Client: The target is the GGDEF domain of the biofilm architecture maintenance protein MbaA from Vibrio cholerae serotype O1: QHIWVMYIDLDNFKYVNDKYGHQIGDSLLVSFATHVRQLCKNFEASHNTYSIAARLSGDEFAILLVSPKRFNDCAKIFAQRLLAPIQNKDNSPLSHFPITASIGIATFPKDGEHIEKLLLNADTAMYQAKNAGKNQVAYYSQ

The starting design is an 82-residue minibinder: SEDEAEVEATIRRLAGRSGGYNALKFAKENKMTKKDLEVPDASATKEEAARRDRLHKELMEMLLKDMREQKKKEKEKEKEKQ

Computed backbone of the complex, before any changes:
Amino acid sequence: QHIWVMYIDLDNFKYVNDKYGHQIGDSLLVSFATHVRQLCKNFEASHNTYSIAARLSGDEFAILLVSPKRFNDCAKIFAQRLLAPIQNKDNSPLSHFPITASIGIATFPKDGEHIEKLLLNADTAMYQAKNAGKNQVAYYSQ
Amino acid sequence: SEDEAEVEATIRRLAGRSGGYNALKFAKENKMTKKDLEVPDASATKEEAARRDRLHKELMEMLLKDMREQKKKEKEKEKEKQ
Repeated sequence: QHIWVMYIDLDNFKYVNDKYGHQIGDSLLVSFATHVRQLCKNFEASHNTYSIAARLSGDEFAILLVSPKRFNDCAKIFAQRLLAPIQNKDNSPLSHFPITASIGIATFPKDGEHIEKLLLNADTAMYQAKNAGKNQVAYYSQ
Repeated sequence: SEDEAEVEATIRRLAGRSGGYNALKFAKENKMTKKDLEVPDASATKEEAARRDRLHKELMEMLLKDMREQKKKEKEKEKEKQ
């Protein structure tokens, strides 16, 4: 089995709430959560993966992704597909606002054997993605 | 119940070869529902969202515990073959 933890933060979410109001912000959170759920189902169907997603706080999410078989770049491909509707500005409710996401990935057990350590390291990688210009994916590196 | 069966099936798929003993026990003890496994939306109350966040993090830890225990068993089998 191959296991990754992802930490996701919506870029500019505070700005969207401040500029467009709480109702718009909530609608964007619902849209992103719906996208996450749909991606989990699609990835399961096409790649035989399994996942659980949690909302850690307002605009922060965590995903535990499991692949029972070796699948090269599994977590990277998943994360890139998570970003795709946000980046492409096409036919997405999210595309009408300056919303993107920054994603950090930590690998079990290399980057931690417990969820707290994995989340901490994924969070560090997510901040690296933010510092590199946002709207991208980074793996935790020791 | 149907809901309990769906939660168990989801956890067993997540747990794979580990069997998910700790994760299943945790879910049963906390009476987790199918709704508890979903990503909270904006309609959830603050208290509901906090409960689900806690349950999700603890479930993730129990799944990782199951994986660590499975790895230990596989390592022990490897030693017995030598």

Where does it sit?

Consultant: It lies across the target's strand residues Y50 to L56 and F61 to L64. The binder's first helix meets target E44 and Y50, a loop reaches target A33 and R37, and the third helix runs over the strands toward target F108, H114 and I115. These structures and all the effects on binding, however believable, are computed rather than measured.

Client: What do L14->S and K57->I do in the first trial?

Consultant: Predicted affinity rises slightly, making this the best design so far. In the first helix, L14 lay against target Y50, S51 and I52, while serine keeps only Y50. In the third helix, I57 retains target L56 and adds A54. Neither substitution can be credited separately.

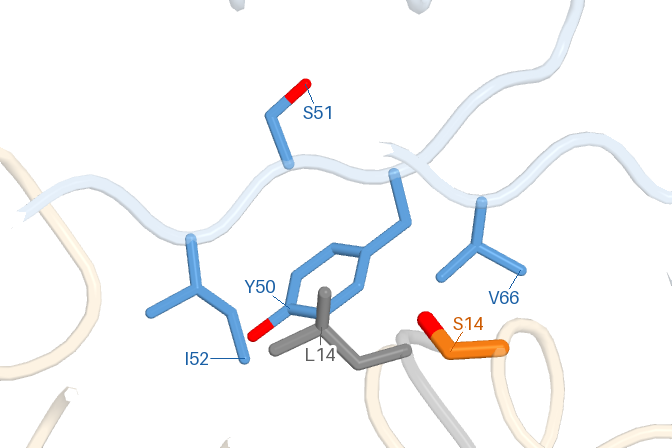
L14->S is shown with the old side chain gray, the new one orange, and target Y50, S51, I52 and V66 blue. Throughout, dashed lines are the polar contacts of just the one model drawn; the discussion ignores those that don't recur across predictions.

Client: And H56->W on top of that?

Consultant: It is predicted to strengthen binding and is carried forward. This third-helix histidine touched target I52 and A53, with a hydrogen bond to the A53 backbone. Tryptophan gives up that bond but also covers target A54, A62, I63 and L119. This nonpolar patch probably prefers a more hydrophobic partner.

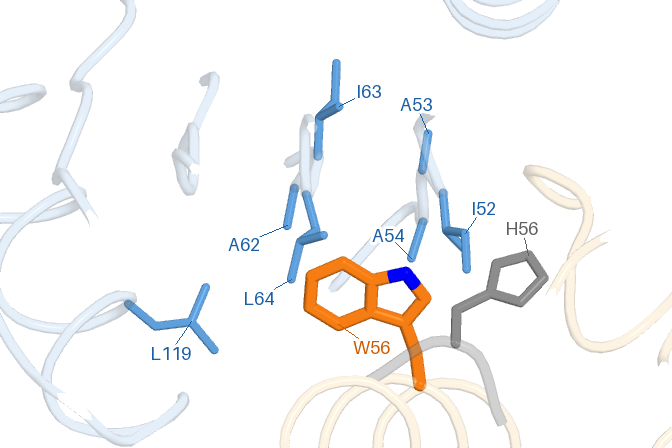
H56->W appears with target I52, A53, A54, A62, I63 and L119.

Client: How about R13->M, W56->M and I57->M together?

Consultant: That trial comes out behind in the prediction and is dropped. M13 stays against target Y50 but cannot form arginine's salt bridge with target E44. M56 reaches only target I52 and A54, although M57 gains contact with target I115 and L119. Either loss could contribute.

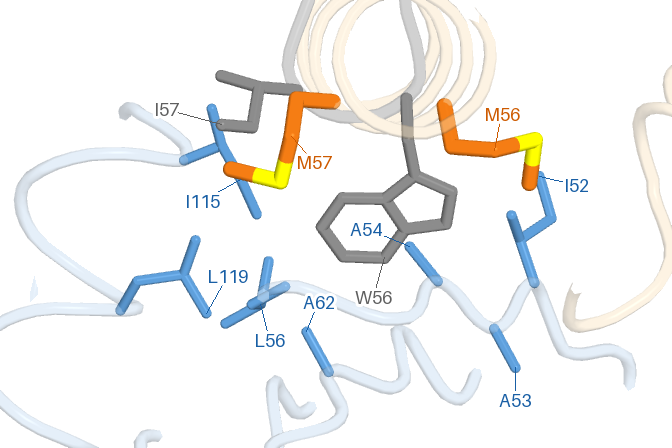
W56->M and I57->M are shown with target I52, A54, I115 and L119.

Client: What does R13->Y do alone?

Consultant: Predicted affinity falls sharply, so arginine stays. Tyrosine still touches target Y50 and even hydrogen-bonds to E44, but the salt bridge is gone. A neutral hydrogen bond seems a poor replacement for a positive charge beside this glutamate.

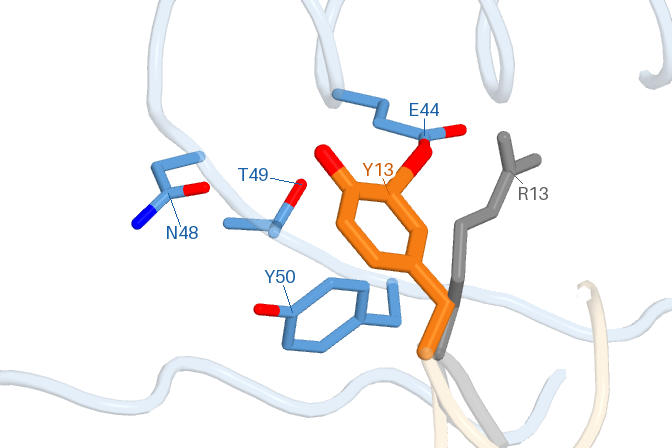
R13->Y is drawn beside target E44, N48, T49 and Y50.

Client: And reversing a charge with E61->R?

Consultant: That is expected to hurt badly and is not kept. From the third helix, E61 hydrogen-bonds to target H114 and the backbone of I115. Arginine trades those bonds for a salt bridge with target E116. A carboxylate can accept a hydrogen bond from a backbone amide and arginine cannot, which may explain the cost.

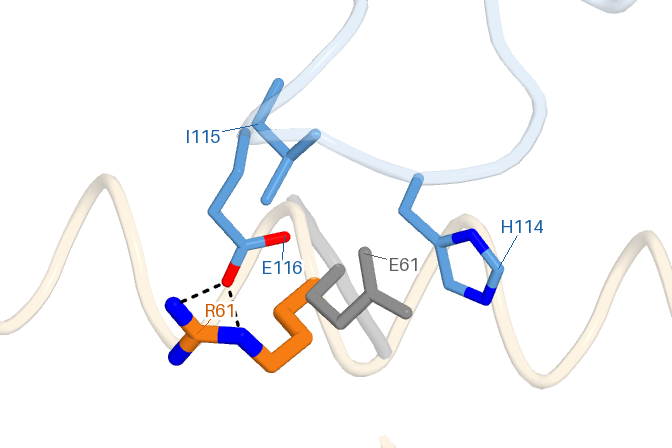
E61->R is shown with target H114, I115 and E116.

Client: What happens with V39->I, E61->M and M67->H?

Consultant: The variant is predicted to bind far more weakly and is set aside. Previously, loop residue V39 nestled among target A33, R37, A53 and F61, E61 made its hydrogen bonds, and third-helix M67 met target Q1, I3 and F108. The variant cannot be placed reliably, so its contacts offer no explanation.

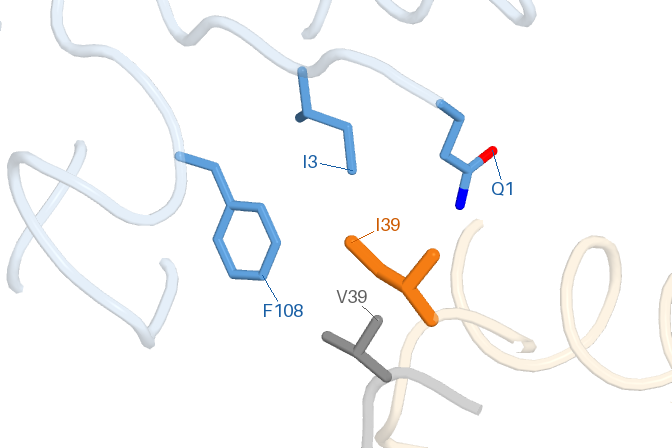
V39->I is shown with the old binder laid onto the new pose, and target Q1, I3 and F108 drawn.

Client: And R13->I, V39->M and R68->S?

Consultant: These come out far behind in the prediction, leaving the best design so far unchanged. They remove the charge facing target E44, alter the loop valine, and shorten third-helix R68, which touched target F108 and hydrogen-bonded to the E113 backbone. The new arrangement is too uncertain to assign blame.

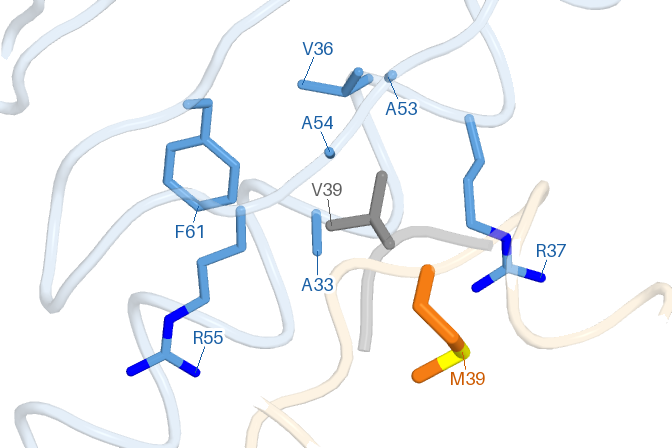
V39->M appears with target A33, V36, R37, A53 and F61.

Client: What about R13->K?

Consultant: Predicted affinity rises, and lysine is carried forward. Like arginine, it pairs with target E44 and rests on Y50. Elsewhere, binder D41 gains a salt bridge with target R37, and binder W56 reaches target L56. The contacts at position 13 itself do not explain the gain.

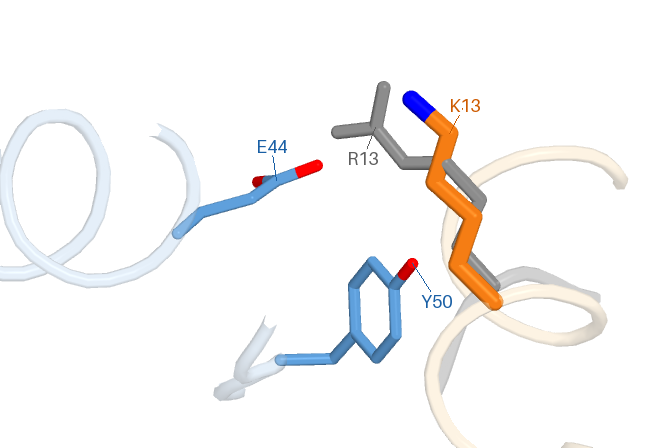
R13->K is drawn with target E44 and Y50.

Client: How do K13->Q, G16->Y and W56->L fare?

Consultant: Together they are predicted to weaken binding and are discarded. Q13 hydrogen-bonds to target N48 and Y50 but loses the E44 salt bridge. In a binder loop, Y16 settles against target Q1, while the leucine at 56 touches just target I52 and A54. The lost charge is a plausible cause, though it is not isolated here.

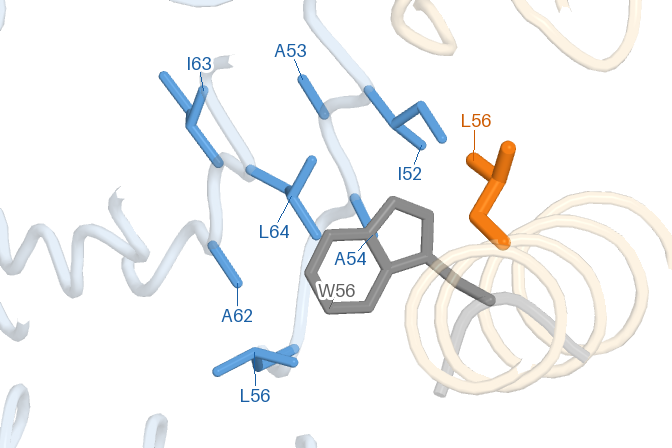
W56->L is shown with target I52, A53, A54, L56, A62 and I63.

Client: And V39->L by itself?

Consultant: Predicted affinity falls, so valine stays. Leucine keeps valine's contacts and adds target V36 and R55, but binder D41 loses its salt bridge with target R37, and binder W56 leaves target L56. Extra contact at one position may be paid for elsewhere.

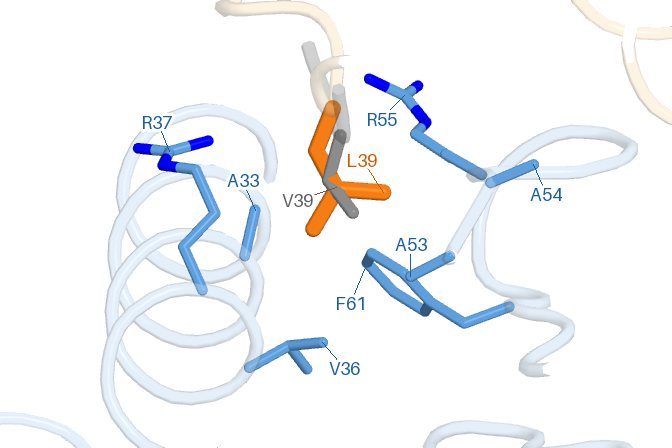
V39->L appears among target A33, V36, R37, R55 and F61.

Client: What does D41->E do in that loop?

Consultant: Predicted binding is about the same, and aspartate remains. The longer glutamate preserves the salt bridge with target R37 and adds packing against V30 and R37, while binder W56 loses target A53. With the charge conserved, the added reach brings no evident benefit.

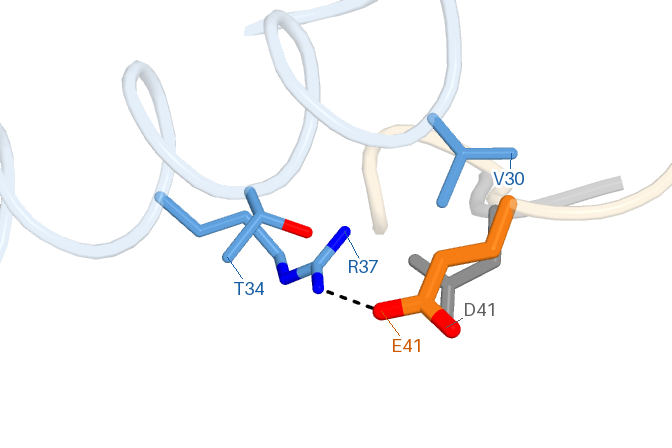
D41->E is drawn beside target V30, T34 and R37.

Client: What about W56->V, M60->I and E61->G in the third helix?

Consultant: They are predicted to weaken binding greatly and are dropped. I60 keeps methionine's contacts with target I52, L64 and I115, but V56 reaches only target A54, and G61 loses the hydrogen bonds to target H114 and I115. The salt bridges from binder K13 and D41 also vanish, so the damage may have several sources.

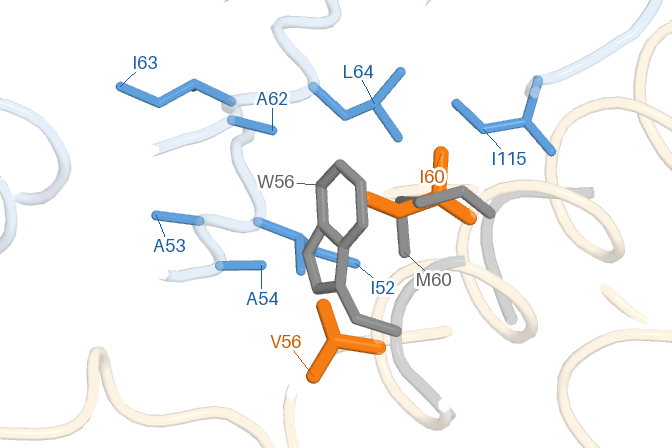
W56->V and M60->I are shown with target I52, A54, L64 and I115.

Client: And the trial with S14->L, V39->L and D53->K?

Consultant: It is predicted to bind more tightly and becomes the best design so far. Where serine only grazed the surface, L14 again lies on target Y50, S51 and I52. L39 adds target V36 and R55 but lets go of R37. In the third helix, K53 hydrogen-bonds to the backbone of target L56, where aspartate bonded to that of S57. Since V39->L alone came out behind, its companions probably outweigh it or change how it fits.

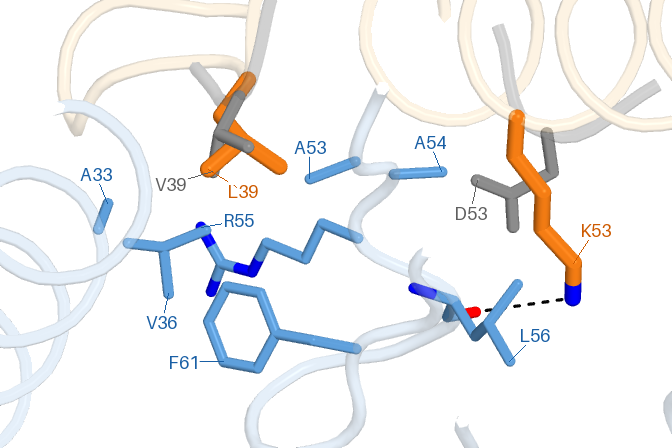
V39->L and D53->K appear with target A33, V36, R55, L56 and F61.

Client: How about I57->W, E61->T and L64->V?

Consultant: That set is expected to hurt and is not adopted. W57 gains packing against target I115, E116 and L119, and third-helix V64 exchanges target I3 for L118. T61 loses glutamate's hydrogen bonds, a likely cost given the result for E61->R.

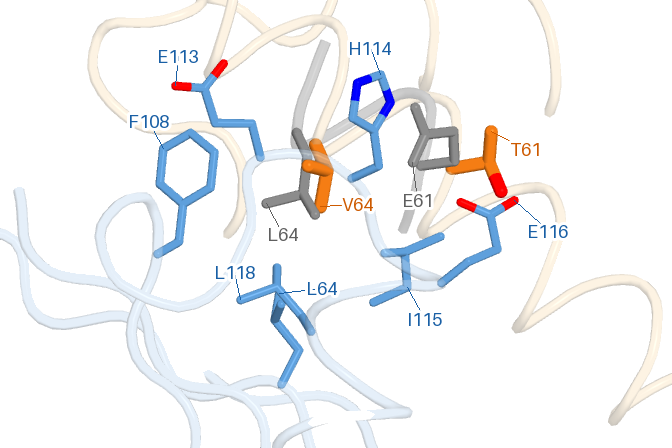
L64->V and E61->T are drawn with target F108, H114, I115 and L118.

Client: And K13->I, L14->S and A42->F?

Consultant: Predicted affinity falls, and none is kept. In the binder loop, F42 reaches target L29, V30 and R55, where alanine made little contact. However, I13 cannot pair with target E44, and S14 only skims the strand that leucine covered. The first-helix losses may outweigh anything the ring adds.

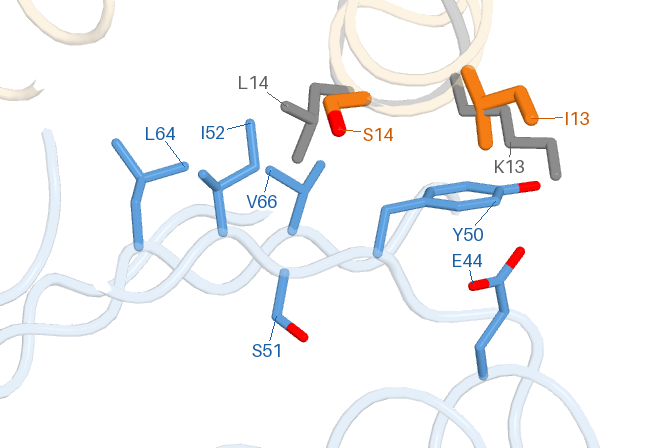
L14->S and K13->I are shown with target E44, Y50, S51 and I52.

Client: What does W56->L do alone?

Consultant: It comes out about level in the prediction, so tryptophan stays. Leucine touches only target I52 and A54 and lacks tryptophan's hydrogen bond to the I52 backbone. Meanwhile binder I57 gains target L56, and binder L59 gains target I52, which may compensate. A smaller hydrophobic residue seems sufficient here, so position 56 need not explain the earlier combined losses.

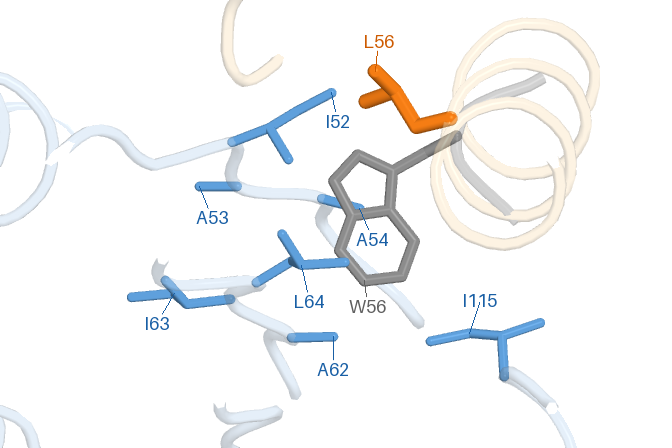
W56->L appears with target I52, A53, A54, A62, I63 and I115.

Client: And K71->L?

Consultant: Predicted affinity hardly moves, and lysine is retained. Far along the third helix, K71 only brushes target P109, whereas leucine rests against target F108. This position may be too peripheral for that contact to matter.

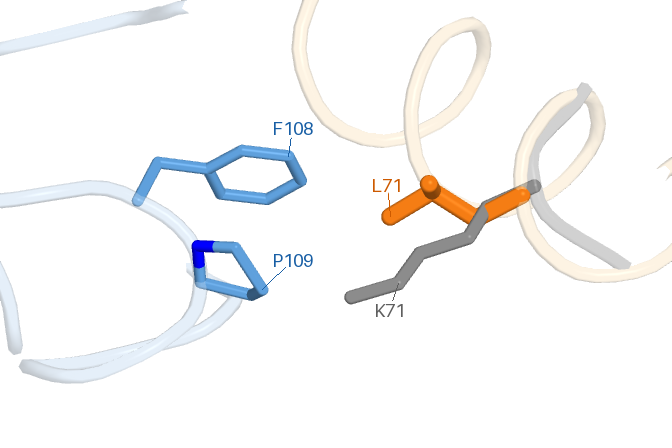
K71->L is drawn beside target F108 and P109.

Client: What comes of G16->H with A42->F?

Consultant: No real change in binding is predicted, so neither is carried forward. Both original loop residues scarcely reach the target. H16 hydrogen-bonds to target Q1 and touches P68, and F42 meets target D26, L29, V30 and R55, while binder W56 loses its hydrogen bond. Filling these margins seems to bring no net gain.

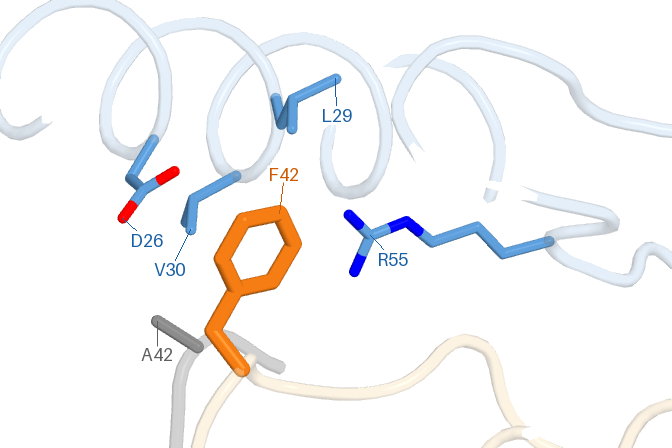
A42->F is shown with target D26, L29, V30 and R55.

Client: And I57->V with L64->I?

Consultant: Predicted binding is essentially unchanged, and the best design so far stands. Either residue at 57 only grazes target I115 and L119. I64 keeps target F108 and trades I3, H114 and I115 for L118. Modest changes of hydrophobic shape appear tolerated in this pair.

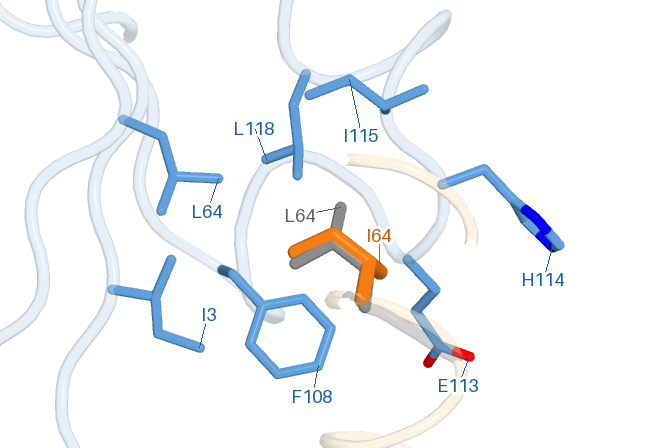
Binder L64->I appears with target I3, F108, H114, I115 and L118.

Client: Which design is best overall?

Consultant: The one from the trial of S14->L, V39->L and D53->K: SEDEAEVEATIRKLAGRSGGYNALKFAKENKMTKKDLELPDASATKEEAARRKRLWIELMEMLLKDMREQKKKEKEKEKEKQ

Relative to the start it carries R13->K, V39->L, D53->K, H56->W and K57->I, with position 14 back at leucine. It is predicted to bind far more tightly than the start, and its interface is modelled with confidence.

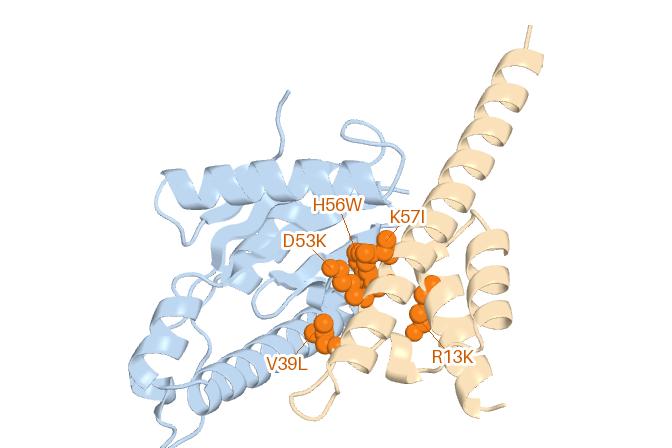
The whole final complex shows the target pale blue, the binder pale orange, and side chains that differ from the start as orange spheres.

Client: So what does this target want from a binder?

Consultant: The predictions favor a hydrophobic center flanked by two polar anchors. One anchor is a positive charge at binder position 13 facing target E44, with lysine ahead of arginine. The other is binder E61, hydrogen-bonding to target H114 and the I115 backbone.

Between them, binder position 56 favors a hydrophobic side chain over the target's strands: tryptophan beats histidine, and leucine does about as well in the final design. Binder L14 and M60 cover target I52, binder L64 and M67 cover target I3 and F108, and an aliphatic residue at 39 sits by target A33 and F61. Those roles rest mainly on modelled contacts, and leucine at 39 comes out ahead only in combination.

The predictions argue against removing the charge at 13 or replacing E61, since every variant doing either falls behind. They also give no reason to add hydrophobic or aromatic groups at binder positions 16, 42 or 71, where extra contact brings no predicted gain.